The target was the extracellular endo-alpha-(1->5)-L-arabinanase C-terminal domain-containing protein.

Target sequence: MVASAAVVGKWRIVESATWSRDHLDLCGPAFLKIDADGTGEMAFGALTASVDGGFTPSGVDFDWNGADEGDQVTGTGWADLRDDGWLEGEIAYDNGDDTSFIAKPWPFSAAC

Starting minibinder sequence: SLWELLEEILENERALIELLEYIAMSYKQPEEFRRAIAEALRIYEENGGDEEVLRYYGRKVVDGMRGKLNAKQAKKLKWAAKRILKRNAR

In silico complex, binder last:
Amino acid sequence: MVASAAVVGKWRIVESATWSRDHLDLCGPAFLKIDADGTGEMAFGALTASVDGGFTPSGVDFDWNGADEGDQVTGTGWADLRDDGWLEGEIAYDNGDDTSFIAKPWPFSAAC
Amino acid sequence: SLWELLEEILENERALIELLEYIAMSYKQPEEFRRAIAEALRIYEENGGDEEVLRYYGRKVVDGMRGKLNAKQAKKLKWAAKRILKRNAR
Repeated sequence: MVASAAVVGKWRIVESATWSRDHLDLCGPAFLKIDADGTGEMAFGALTASVDGGFTPSGVDFDWNGADEGDQVTGTGWADLRDDGWLEGEIAYDNGDDTSFIAKPWPFSAAC
Repeated sequence: SLWELLEEILENERALIELLEYIAMSYKQPEEFRRAIAEALRIYEENGGDEEVLRYYGRKVVDGMRGKLNAKQAKKLKWAAKRILKRNAR
């Protein structure tokens, strides 16, 4: 099954094995966004990053490059589409820790 | 290690096919690896889906990557190998 088109879009990161929800959302709602050409962006905690990815049979693999409180940081990750329409994956800082994460499709309304 | 995971994949026909498809789709793999994969899958099909033919050419692809992956590529391949083995566990 080719899942590449299904991972295109914006995804709300809601769980991480390492970080609490409050930490994930420190500077705004945590997210991963994948555009149709495989590029995108990601934010969680104090990190903001551009994403450079490639589609795989199960989802997307990517590198990221960004800033975390003014420090340049880089890393890699992957996200696979689950049967329930959510993403599961891992994000890693170069020479840093890895964490697994869960993301759901971006909600249409955050005001409820 | 990565190489232990790849040895395990080489013993599992479905996992090896998935690994080869993953490598072929990766935008970060050299063109020569993509050609080697296409040839391996072509020979596999020409020999009626013989698992031993697949393993032989799959090993050539895997061995050909030794010493040619940077740290980032190796990490990505290791992650992919773990996922592939999980999906194809008995």

All structures and binding outcomes described here were computed predictions, not measurements.

## Round 1: positions 75, 79 and 83

The binder variant with K75->D, W79->Y and R83->F was predicted to bind far more weakly than the reference, meaning the best design so far (here, the starting one). In helix 5, K75 had paired with target D98, W79 had lain against target T76, G77, W78, E90 and A92, and R83 had bridged to target D61 and D80. The variant could not be placed reliably on the target, and no single replacement could be blamed.

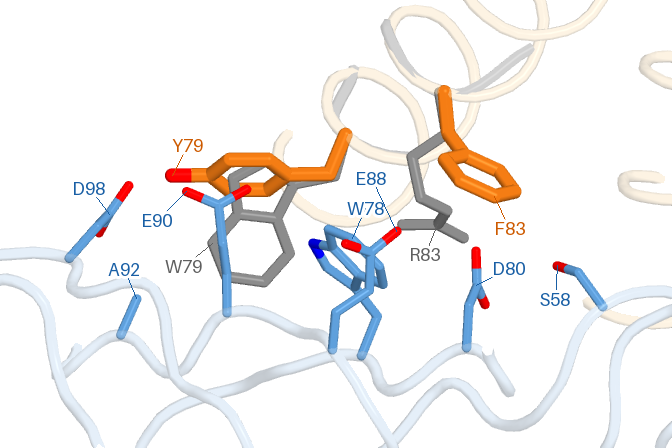
W79->Y and R83->F are overlaid on the earlier pose, with old side chains gray, new ones orange, and target residues including W78, D80 and E90 blue. Each close-up shows one of several predicted models, with close polar atoms joined by dashes; the text goes by what most predictions agree on, which may be fewer bonds.

## Round 2: position 25

The model indicated that M25->I weakened the interface. M25, in binder helix 2, had rested against target F55, T56 and P57, whereas the variant's position was uncertain. Both side chains are hydrophobic, so shape probably mattered: isoleucine branches near the backbone and may have fitted less well than flexible methionine.

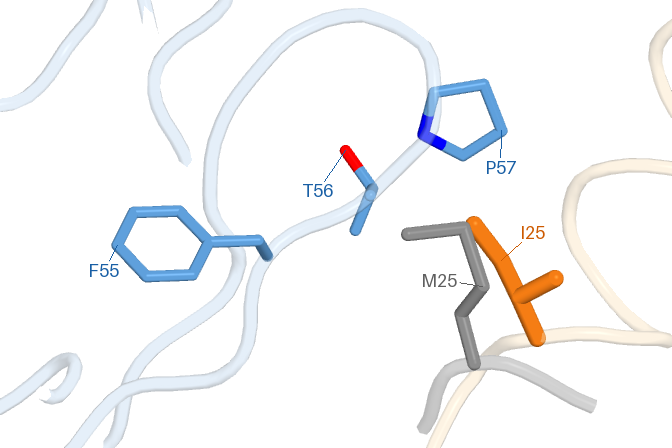
M25->I is shown beside target F55, T56 and P57.

## Round 3: positions 22, 27 and 79

With Y22->F, Y27->R and W79->R on the binder, predicted binding fell below the reference. Phenylalanine lacked the hydroxyl with which Y22 could hydrogen-bond to target D61, and arginine removed the broad ring of W79. Y27, in a loop, had made no lasting contact. Without a dependable pose for the variant, these effects could not be separated.

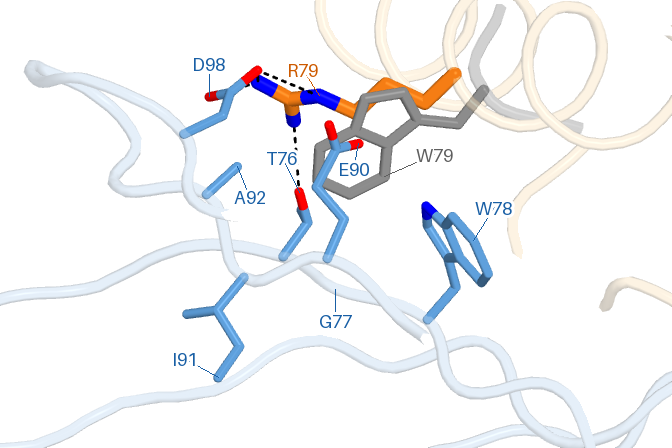
W79->R is shown among target T76, G77, W78, E90 and A92.

## Round 4: position 75

The K75->L variant was about equal to the reference in predicted binding and was not kept. The salt bridge to target D98 disappeared, and leucine only grazed target T76 and A92. That ion pair apparently contributed little, as is common when charges remain exposed to water.

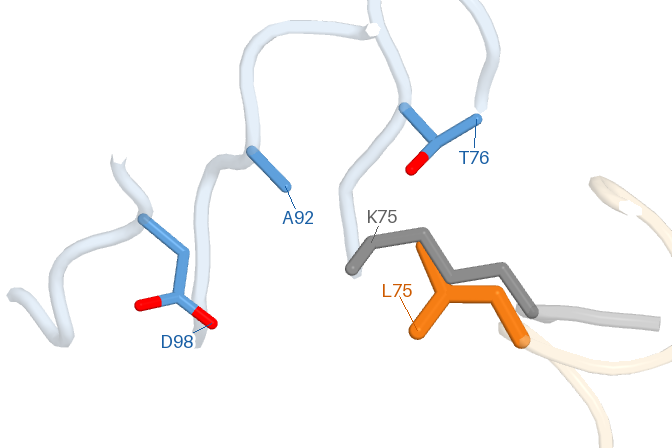
K75->L is shown with target T76, A92 and D98.

## Round 5: positions 21, 75 and 83

Set against the reference, the variant with E21->K, K75->I and R83->K was modelled as a weaker binder. It had no trustworthy pose. Binder E21 had only brushed target P57, and K75 had already tolerated leucine, so suspicion fell on R83. Lysine keeps the charge but lacks arginine's broad guanidinium group, which may have been needed to span target D61 and D80.

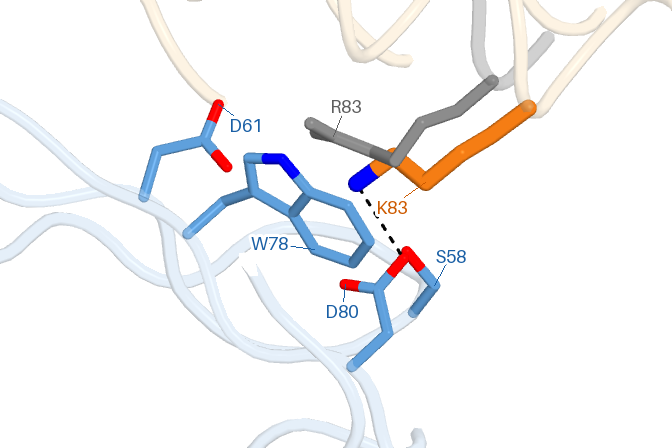
R83->K is shown near target D61, W78 and D80.

## Round 6: position 27

According to the model, Y27->R greatly strengthened the interface, and this variant became the reference. Where tyrosine had found no steady partner, arginine formed a salt bridge with target D52 and a hydrogen bond to the backbone of target G53.

Its neighbors in the binder loop also engaged: S26 hydrogen-bonded to target D61, and K28 settled against target D52 and bonded to its backbone. Binder R83 lost its bridge to target D61. A positive charge beside this acidic strand seems to have anchored the whole loop. The decline in round 3 therefore probably came from the accompanying replacements.

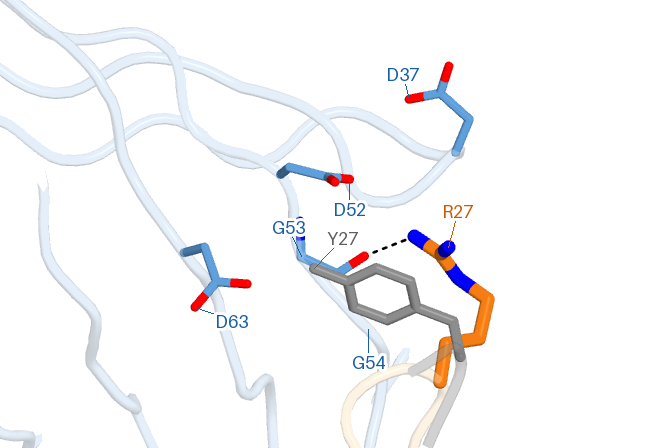
Y27->R is shown with target D52, G53 and G54.

## Round 7: position 22

Y22->N on the binder brought predicted binding down. Tyrosine had packed against target T56 and D61 and hydrogen-bonded to the latter, while asparagine merely skimmed target T56 and P57. Binder S26 also lost its bond to target D61. Asparagine was probably too short to do the work of the ring and its hydroxyl.

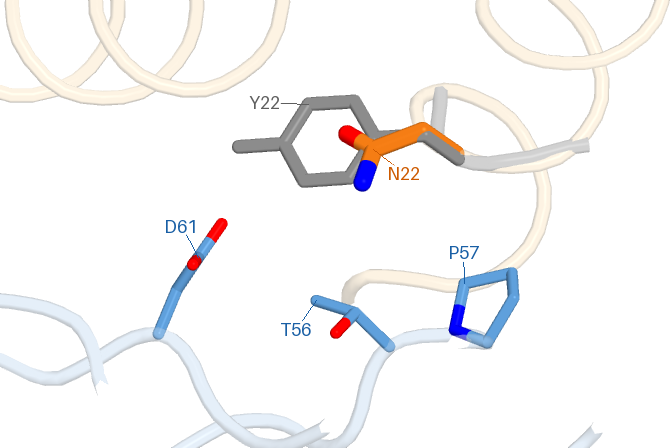
Y22->N is shown beside target T56, P57 and D61.

## Round 8: positions 21, 25 and 72

The variant carrying E21->F, M25->F and K72->Y was expected to be a much weaker binder than the reference. It gave up the methionine lying on target F55, T56 and P57 and the lysine paired with target D94. Rigid rings may have crowded the interface, but no reliable pose emerged to show this.

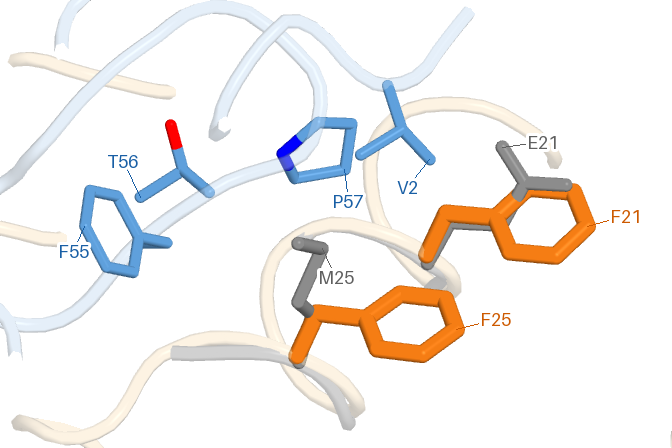
M25->F and E21->F are overlaid on the earlier pose near target V2, F55, T56 and P57.

## Round 9: positions 21, 26 and 76

Compared with the reference, the E21->I, S26->L and K76->F variant was a far weaker binder in the prediction. Position 21 remained marginal, and L26 lost serine's hydrogen bond to target D61. F76 still lay against target D61 and F62, but lacked lysine's salt bridge to target D63 and hydrogen bond to target T76.

Binder M25 also parted from target F55, and binder K28 from target D52. The lost polar contacts probably contributed to a decline that new bridges from binder K72 and R83 did not offset.

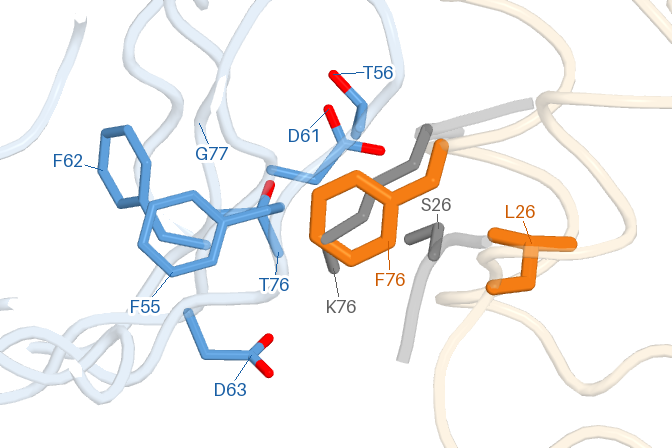
K76->F and S26->L are shown with target D61, F62, D63 and T76.

## Round 10: positions 27, 79 and 87

In the model, R27->T, W79->N and R87->K together weakened the interface severely. T27 could not form the salt bridge to target D52, N79 retained only target W78 from tryptophan's wide footprint, and K87 did not maintain the bridge to target D80. Every replacement shortened a contacting side chain, so the cost may have been shared.

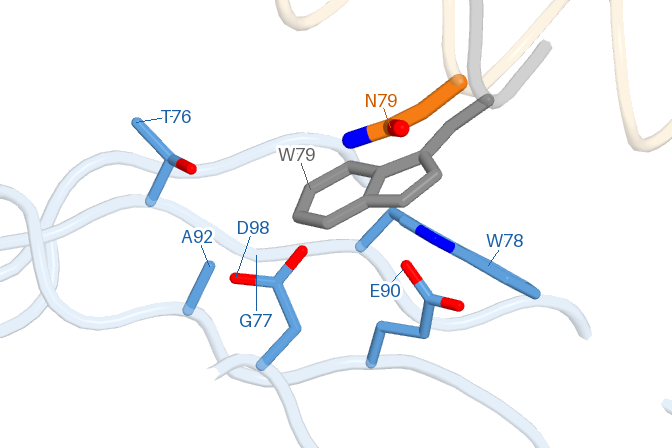
W79->N is shown among target T76, G77, W78, E90 and A92.

## Round 11: position 83

With R83->V on the binder, computed binding dropped sharply. Arginine had lain against target W78 and D80 while pairing with the charge of D80, and the valine variant had no convincing pose. An aromatic ring beside a carboxylate plausibly suits arginine's flat, positive tip, and valine offers neither the reach nor the charge.

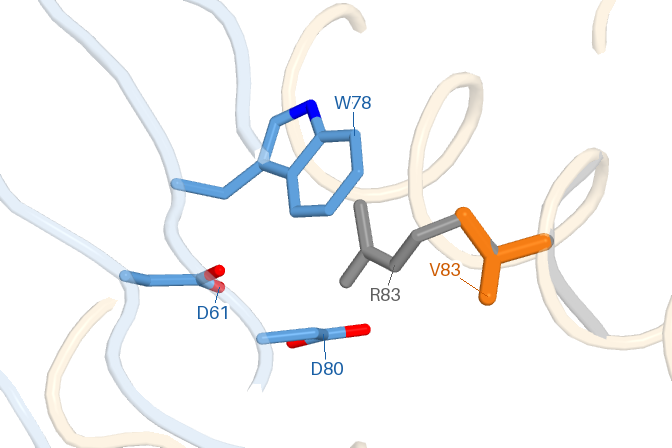
R83->V is overlaid on the earlier pose beside target D61, W78 and D80.

## Round 12: position 28

The K28->F variant was predicted to be a stronger binder than the reference and took its place. Lysine had formed salt bridges with target D52 and D63. Phenylalanine instead spread over target G53, D61, F62 and D63, while binder K76 gained a hydrogen bond to the backbone of target F62. Glycine leaves an open patch on a strand, and covering this area with a ring may have been worth more than the ion pairs.

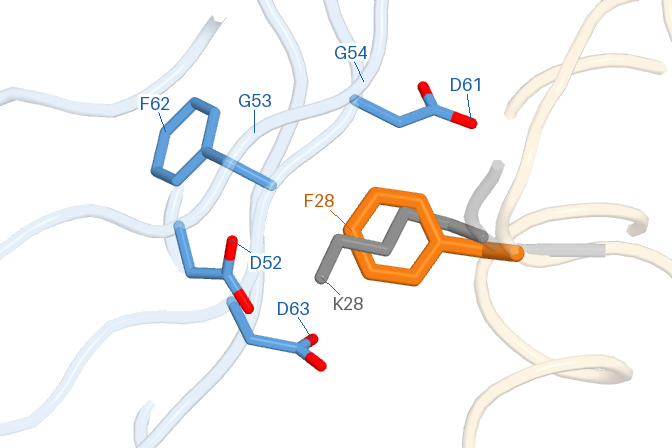
K28->F is shown with target D52, G53, D61, F62 and D63.

## Round 13: positions 21, 22 and 75

The variant with E21->W, Y22->H and K75->R, set against the new reference, was computed to bind more weakly. W21 gained packing on target P57. H22 kept a hydrogen bond to target D61 but no longer packed against it, and R75 did not preserve the bridge to target D98. Since losing that bridge had been tolerated in round 4, the smaller ring at position 22 was a plausible, though unisolated, cause.

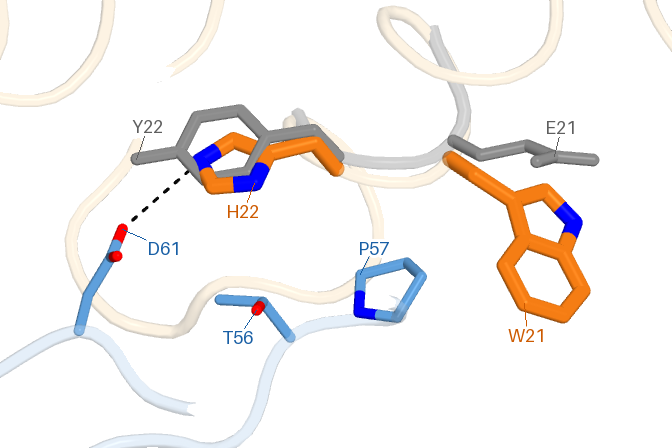
Y22->H and E21->W are shown beside target T56, P57 and D61.

## Round 14: positions 25, 28 and 76

The model found that M25->L, F28->H and K76->Y weakened the interface. L25 held on to target P57 but not F55 or T56. H28 hydrogen-bonded to target D63 but packed only on target D61. Y76 made hydrogen bonds to target D63 in place of a salt bridge, and binder K72 switched from target D94 to D63. Reduced packing may have outweighed the new bonds.

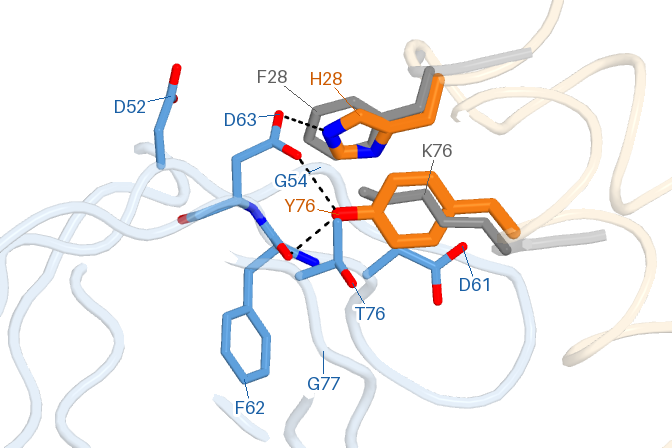
K76->Y and F28->H are shown with target D61, F62, D63 and T76.

## Round 15: position 72

K72->R on the binder left predicted binding essentially flat, so lysine stayed. From helix 5, arginine kept the bridge to target D94, added another to target D63 and lay against target G75 and T76. The contacts alone did not explain the lack of gain, though a positive charge may have been all this position needed.

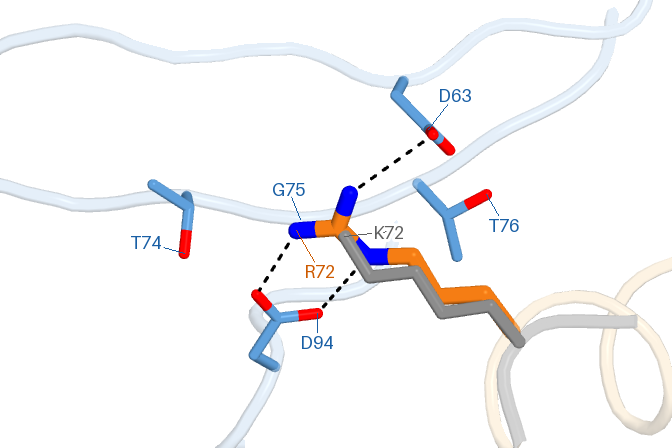
K72->R is shown near target D63, G75, T76 and D94.

## Round 16: position 27

The R27->M variant was modelled as a far weaker binder than the reference. Methionine kept none of arginine's contacts with target D52, G53 and G54, and binder F28 came away from target G53, D61 and F62. A long side chain was not enough: the charged tip appears to have held the neighboring ring in place as well.

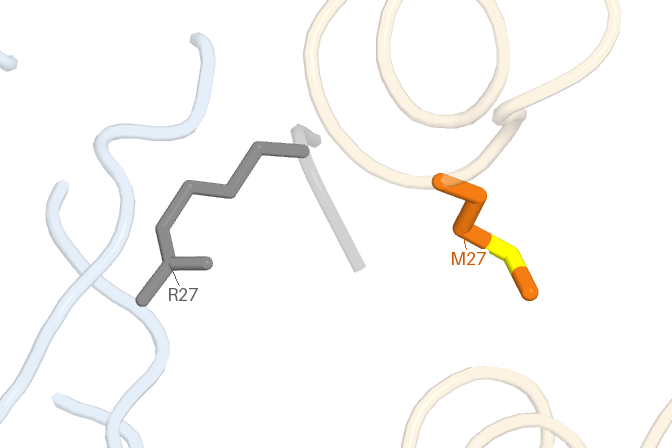
R27->M is shown with the old binder overlaid on the new pose and no target residue near enough to draw.

## Round 17: position 42

Set against the reference, the R42->E variant was predicted to be a roughly equivalent binder and was not retained. Neither side chain, in helix 3, made steady contact with the target, which probably explains why even a charge reversal mattered so little.

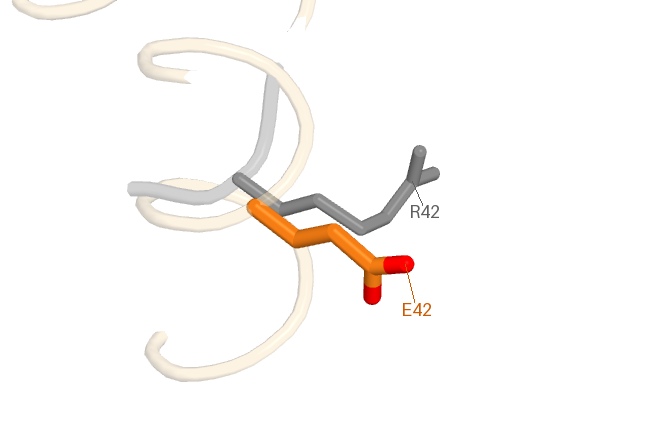
R42->E is shown with no target residue near enough to draw.

## Round 18: positions 27, 28 and 58

The model indicated that R27->K, F28->Y and G58->A strengthened the interface, and all were carried forward. K27 preserved the bridge to target D52 and the backbone bond to target G53. Y28 packed on target D61, F62 and D63 and added hydrogen bonds to the target backbone at D52 and D63. Binder K72 moved from target D94 to D63, while binder K76 gave up target D61 and D63 and bonded to the backbone of target G77.

Tyrosine's hydroxyl offers an attractive explanation, but it was not tested alone. A58 made no steady target contact, yet it may have stabilized helix 4, since alanine favors helices more than glycine does.

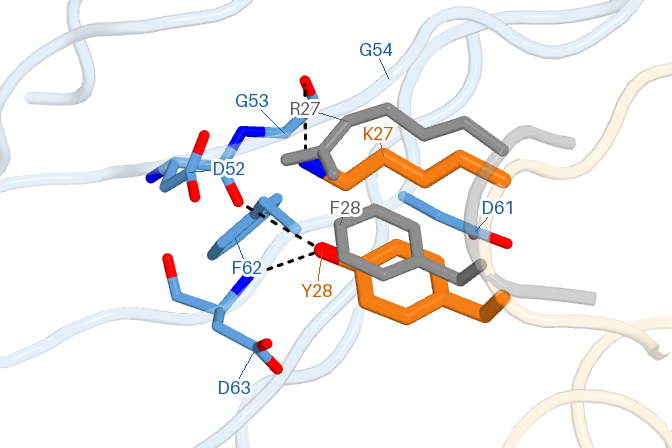
F28->Y and R27->K are shown with target D52, G53, G54, D61, F62 and D63.

## Round 19: position 72

With K72->V on the binder, predicted binding went down, and the reference stood. Valine lost the salt bridge to target D63 and scarcely reached target T76, while binder W79 lost its contacts with target D98. Together with the tolerance of arginine, this suggested that positive charge was useful here.

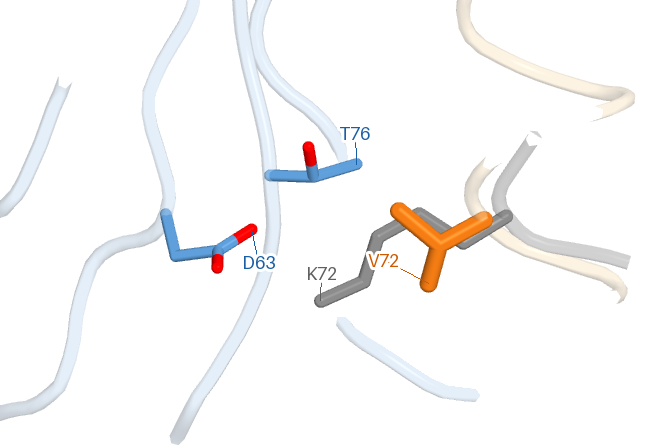
K72->V is shown beside target D63 and T76.

## What the target wants from a binder

The best design came from round 18. It differed from the start by Y27->K, K28->Y and G58->A, and was predicted to bind far more strongly, with a confidently modelled interface.

Final sequence: SLWELLEEILENERALIELLEYIAMSKYQPEEFRRAIAEALRIYEENGGDEEVLRYYARKVVDGMRGKLNAKQAKKLKWAAKRILKRNAR

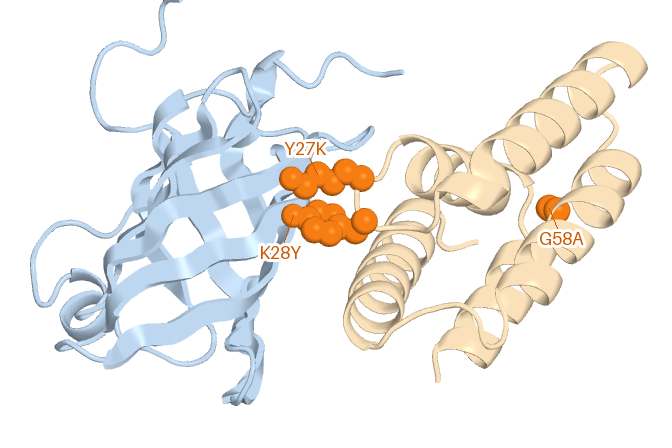
The final complex is shown with the target pale blue, the binder pale orange and the side chains that differ from the start as orange spheres.

The predictions favored a binder that met the target's aspartate-rich strands with positive charges and covered the surface between them with rings. In the binder loop, this meant lysine or arginine at position 27 for target D52, and phenylalanine or tyrosine at 28 over target D61 to D63. In helix 2, Y22 suited target T56 and D61, and flexible M25 suited target F55 to P57.

In helix 5, the predictions favored R83 against target W78 and D80, and a positive residue at 72. Binder W79 covered the surface around target G77 and A92, K76 hydrogen-bonded to the target strands, and R87 paired with target D80, although these three were only ever replaced alongside others. Binder positions 42 and 75 tolerated the single replacements tried.

The predictions disfavored an uncharged residue at binder position 27, a short one at 22, and beta-branched side chains at 25, 72 or 83. Salt bridges were not equally valuable: those from binder positions 28 and 75 could be given up, whereas replacements that removed those from 27, 72 or 83 lowered predicted binding.